# Antibody variants against a DsrE/DsrF/DrsH-like family protein

A lysine on one helix of the target, a DsrE/DsrF/DrsH-like family protein from Bacteroidota, meets four CDR-H3 residues of the starting antibody Fv. All structures and binding outcomes described here are computed, and none has been measured.

Target sequence: MKNILAGVILAFSFFSSYSQDTNQKIIIDVTSTNFKVYQSVLLTLKIMTKSHPNTQFDVIAYGEAVPMMMKNQSVVANKILKYKNNSNVTFTACEVSMSLFNIKREQLLDGVLTVENAIDDIVKKQEKGWGYIKSGG

Starting Fv: VH: QVQLVQSGAEVKKPGASVKVSCKASGYTFTDYLIHWVRQAPGQGLEWVGWIVPGDGAPFYAQKFRGRVTMTRDTSISTAYMELSRLRSDDTAVYYCARDEFLSEDVYLDYWGRGTLVTVSS VL: QAVLTQPPSVSGAPGQRVTISCTGSSSNIGGGDSVHWYQQLPGTAPKLLIYGDNERPSGVPDRFSGSKSGTSASLAITGLQAEDEADYYCQSWDTGLKQVVFGGGTQLTVL

That lysine is K46, which shares its helix with Q39, L42, L43, I47 and K50. Target residues carry no prefix, while H: and L: mark the antibody's heavy and light chains, each numbered sequentially. Every design is built on, and compared with, the running best, initially the starting Fv.

## Design 1: H:D99→E

The predicted binding outcome for H:D99→E is a large loss. In CDR-H3, H:D99 forms a salt bridge with K46, whereas the glutamate variant cannot be placed reliably on the target. Glutamate keeps the charge but adds a methylene, which suggests that the reach of the carboxylate matters. The starting Fv remains the running best.

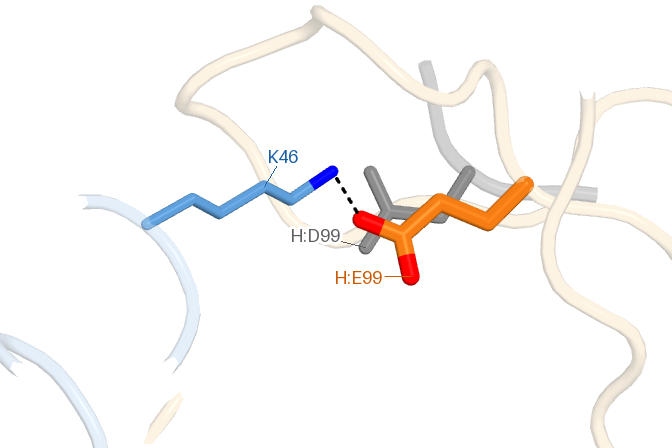
H:D99→E is shown beside K46, with the old side chain gray, the new one orange and the target residue blue. Only one of the repeated predictions is pictured each time, with dashes for its possible hydrogen bonds; the text follows the consensus of the predictions, so the two can differ.

## Design 2: H:E100→D and H:F101→D

For H:E100→D with H:F101→D, the computed call is worse binding. Beforehand, H:E100 makes a backbone hydrogen bond to K46 and a salt bridge with K79, and H:F101 rests against Q39 and L43. The variant has no dependable pose. Three consecutive aspartates may crowd too much charge into CDR-H3, but the two effects are not separated here, and the pair is dropped.

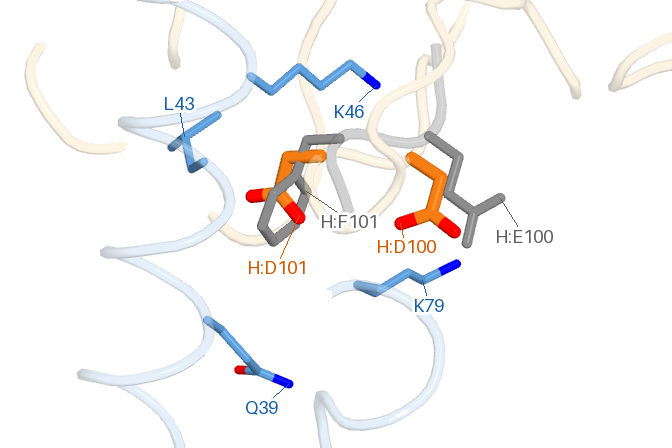
H:F101→D and H:E100→D are shown with target residues Q39, L43, K46 and K79.

## Design 3: H:S103→E and L:W93→E

With H:S103→E and L:W93→E, predicted binding suffers badly. The backbone of H:S103 hydrogen-bonds to K46, and L:W93 in CDR-L3 lies against K50. The replacements leave the binding geometry unresolved. Acids might seem suited to a lysine-rich site, but glutamate lacks the broad ring that tryptophan offers a lysine's aliphatic stem. Either change could be responsible, and neither is kept.

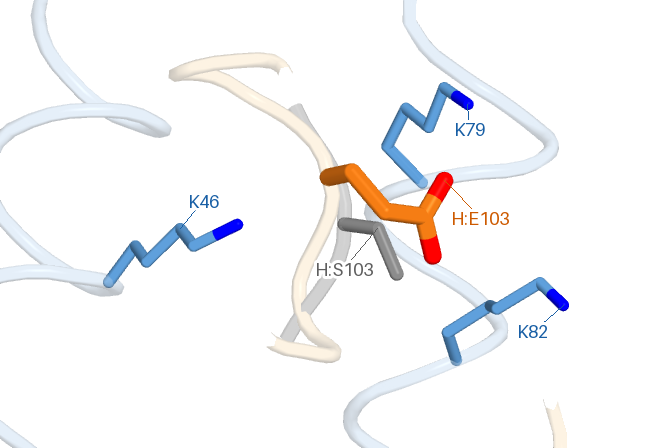
H:S103→E is overlaid on the earlier design's pose, with target residues K46, K79 and K82.

## Design 4: H:F101→S

For this binder, H:F101→S is predicted to help binding. The phenylalanine's packing against Q39 and L43 disappears, and the serine only grazes K46, so the contacts do not explain the gain. A smaller side chain may let CDR-H3 settle more comfortably against the helix. This design becomes the running best.

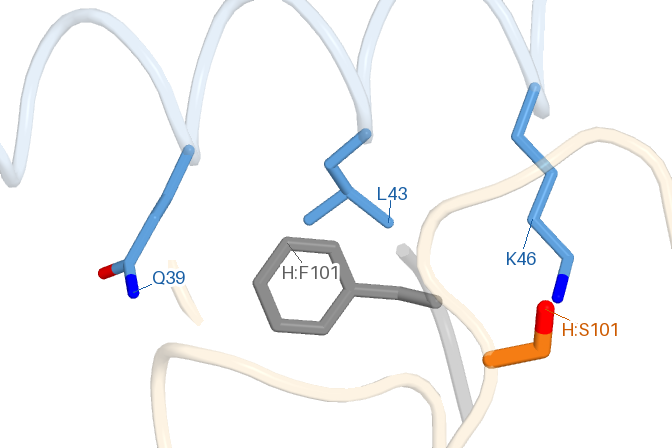
H:F101→S is shown with target residues Q39, L43 and K46.

## Design 5: H:E100→D

Against the running best, the modelled outcome for H:E100→D is a gain. With serine as its neighbour, H:E100 no longer holds a consistent target contact. Aspartate restores both the backbone hydrogen bond to K46 and the salt bridge with K79, so the shorter acid appears to fit this version of the loop. The loss in Design 2 therefore probably comes from H:D101 or from the pairing. H:D100 is carried forward alongside H:S101.

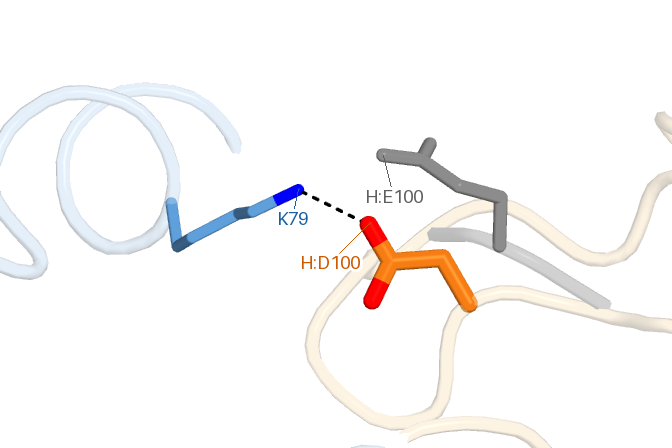
H:E100→D is shown near target residue K79, with the old binder laid onto the new pose.

## Design 6: H:V106→I

The prediction for H:V106→I is worse binding. Both side chains sit against K50 from CDR-H3, but packing is lost elsewhere: H:W50 from K50, H:V52 from L43 and H:L102 from L42. The extra carbon plausibly acts as a wedge, shifting other parts of the interface. Valine stays.

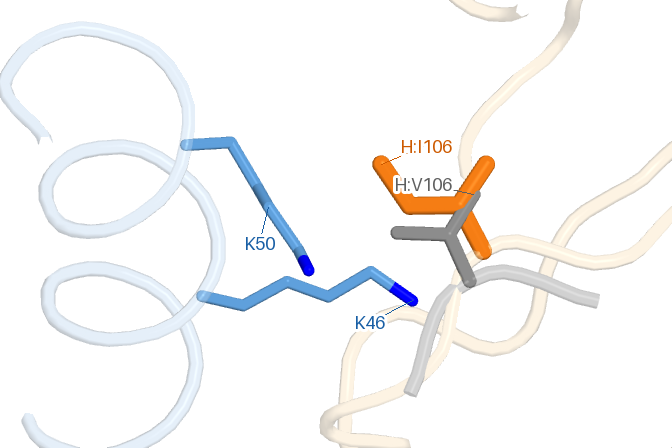
H:V106→I is shown with target residues K46 and K50.

## Design 7: H:D99→E and H:V106→Y

When H:D99→E is combined with H:V106→Y, computed binding suffers severely. The original residues supply a salt bridge to K46 and packing against K50, respectively, and no trustworthy arrangement emerges for the variant. H:D99→E causes a large loss by itself in Design 1, so the share owed to the bulky tyrosine is unknown. Both are discarded.

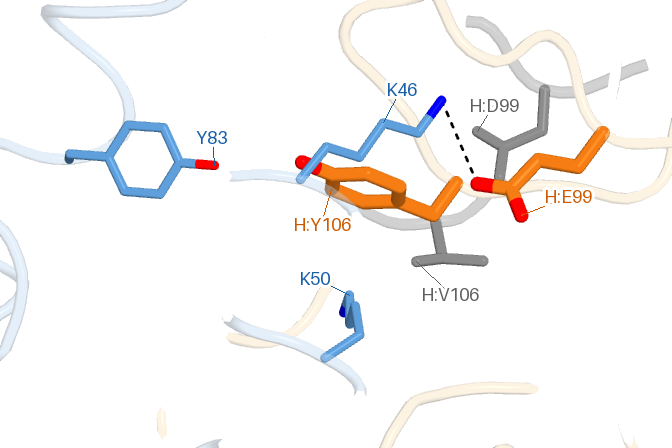
H:V106→Y and H:D99→E are shown with target residues K46, K50 and Y83.

## Design 8: L:E55→K

L:E55→K is predicted to be roughly binding-neutral. In the running best, this CDR-L2 glutamate pairs with K82, while the lysine finds no lasting partner. Exposed salt bridges often contribute little because water solvates the separated charges well, which may explain why even a charge reversal is tolerated. The running best is unchanged.

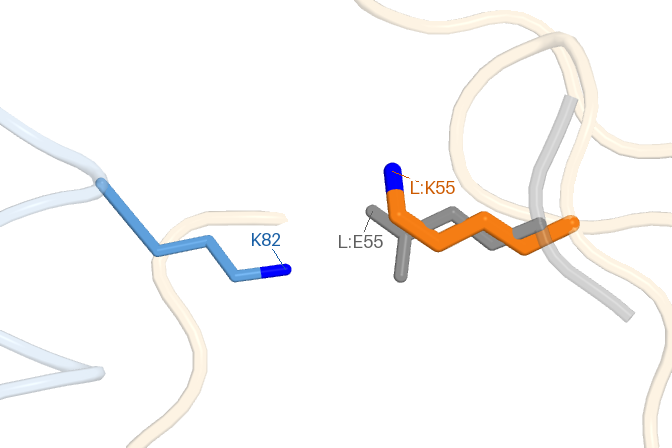
L:E55→K is shown with target residue K82.

## Design 9: H:V52→S

The expected binding outcome for H:V52→S is a loss. Valine in CDR-H2 covers L43 and I47, whereas serine merely brushes I47. H:D100 also loses K79, and H:L102 leaves Q39 and L42. New contacts, from H:D31 to K36 and H:L33 to L43, apparently do not compensate. This hydrophobic patch seems to need a nonpolar partner, and valine is retained.

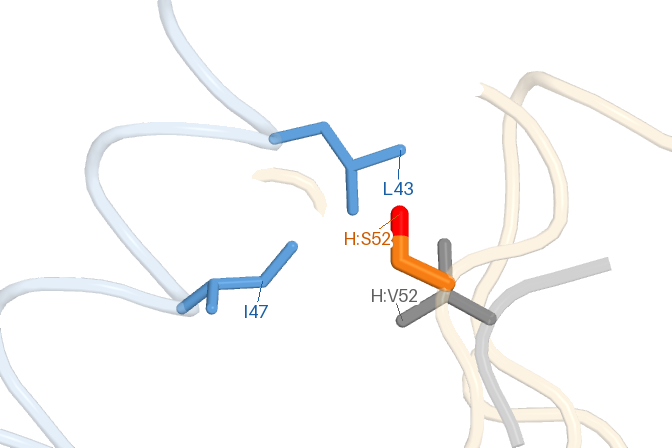
H:V52→S is shown with target residues L43 and I47.

## Design 10: H:D100→S and H:S103→G

For H:D100→S with H:S103→G, the computed call is far worse binding. H:S100 keeps the backbone hydrogen bond to K46 but has no charge to pair with K79. H:G103 loses its hydrogen bond to K46 and only skims K46, K79, K82 and Y83. Packing by H:V52 on L43 and H:L102 on L42 also goes. Lost charge and added loop flexibility could both contribute, and the pair is rejected.

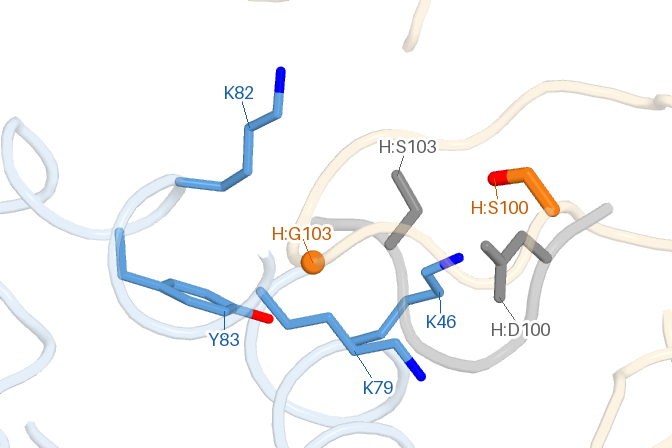
H:S103→G and H:D100→S are shown with target residues K46, K79, K82 and Y83.

## Design 11: H:D55→N and H:S103→R

With H:D55→N and H:S103→R, modelled binding is essentially unaffected. Neither aspartate nor asparagine at this CDR-H2 position engages the target consistently. H:R103 preserves the backbone hydrogen bond to K46 and leans on K79, but brings its positive charge near K82. The added packing and repulsion may offset each other. Neither change is carried forward.

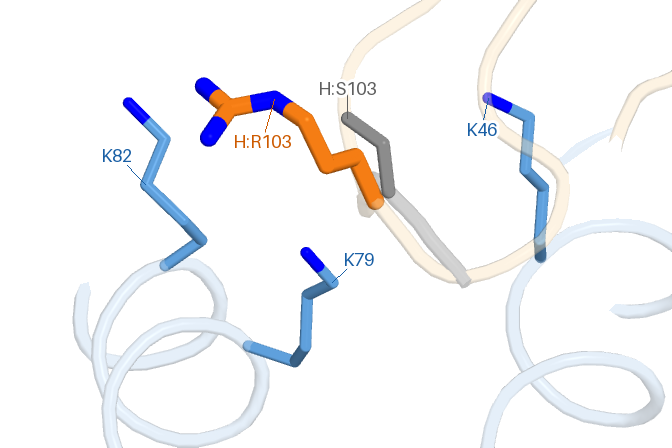
H:S103→R is shown with target residues K46, K79 and K82.

## Design 12: H:D99→T

H:D99→T greatly hinders predicted binding. Threonine cannot reproduce the aspartate's salt bridge with K46, and the variant's position on the target is uncertain. Together with Design 1, this suggests that the position needs both a negative charge and a short side chain. Aspartate remains.

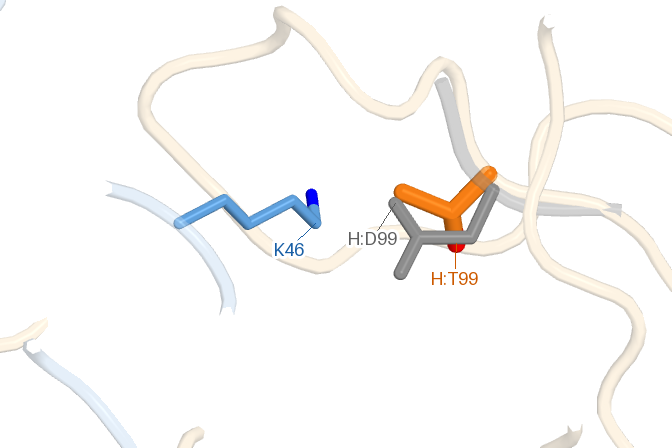
H:D99→T is overlaid on the earlier design's pose, beside target residue K46.

## Design 13: H:D55→Y and L:T95→S

The predicted outcome for H:D55→Y with L:T95→S is a gain in binding. Where the aspartate has no regular contact, tyrosine reaches L5, V8 and L43. In CDR-L3, serine settles against P53, which threonine only grazes in the running best. An aromatic ring suits the aliphatic patch, and dropping a methyl may allow a closer approach to the proline, but neither change is tested alone. Both enter the running best.

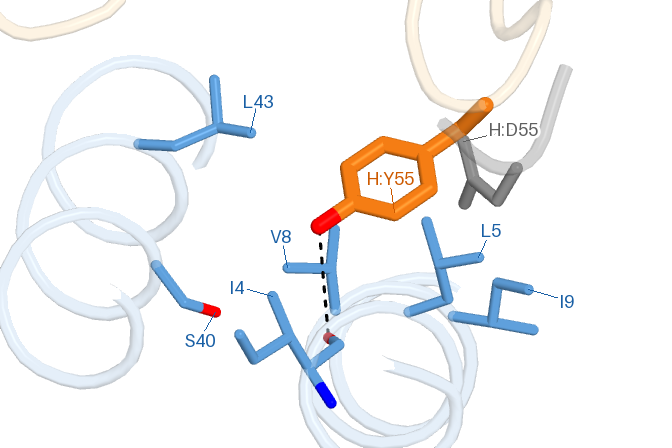
H:D55→Y is shown among target residues including L5, V8 and L43.

## Design 14: H:E104→W and L:W93→Q

The prediction for H:E104→W with L:W93→Q is far worse binding. H:E104 in CDR-H3 holds K50 through a backbone hydrogen bond and a salt bridge, and also lies against K82 and Y83. L:W93 flanks the same lysine. The variant yields no credible pose, but removing both an acid and an aromatic ring from around K50 is a plausible cause. Their separate costs are unknown, and neither change is kept.

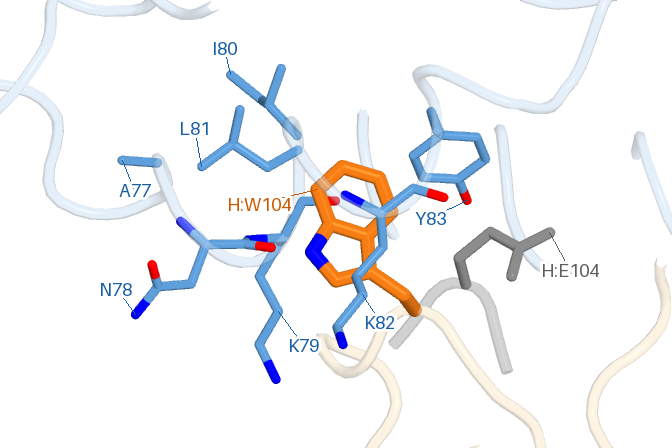
H:E104→W is overlaid on the earlier design's pose, with target residues A77 through Y83.

## The resulting Fv

The overall best is Design 13, carrying H:D55→Y, H:E100→D, H:F101→S and L:T95→S. Its predicted binding is far better than that of the starting Fv, and its interface is modelled with moderate confidence.

Final Fv: VH: QVQLVQSGAEVKKPGASVKVSCKASGYTFTDYLIHWVRQAPGQGLEWVGWIVPGYGAPFYAQKFRGRVTMTRDTSISTAYMELSRLRSDDTAVYYCARDDSLSEDVYLDYWGRGTLVTVSS VL: QAVLTQPPSVSGAPGQRVTISCTGSSSNIGGGDSVHWYQQLPGTAPKLLIYGDNERPSGVPDRFSGSKSGTSASLAITGLQAEDEADYYCQSWDSGLKQVVFGGGTQLTVL

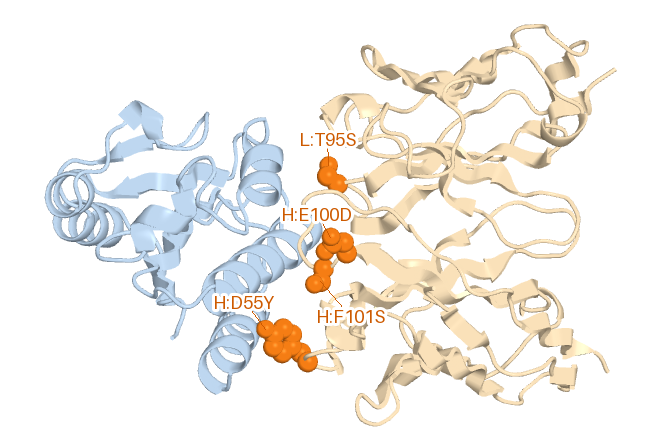
The final complex shows the target in pale blue and the binder in pale orange, with side chains that differ from the start as orange spheres.

## What this target wants from a binder

The predictions favor a close fit around the target's lysines. K46 takes a salt bridge from H:D99, where neither glutamate nor threonine substitutes, and backbone hydrogen bonds from H:D100, H:S103 and H:D105. K79 pairs with the short acid H:D100. K50 is surrounded by the acids H:E104 and L:D33 and the nonpolar surfaces of H:W50, H:V106 and L:W93. The salt bridge from L:E55 to K82 appears dispensable.

For the neighbouring hydrophobic surface, the predictions favor nonpolar cover: H:V52 on L43 and I47, H:L102 on L42, and H:Y55 on L5, V8 and L43, the last supported only together with L:S95. More bulk is not always useful, since serine outranks phenylalanine at H:101 and valine outranks isoleucine at H:106. The predictions argue against altering H:D99 or making H:52 small and polar. From paired changes only, they also argue against aspartate at H:101, replacing L:W93 or H:E104, and neutralizing H:D100 while placing glycine at H:103.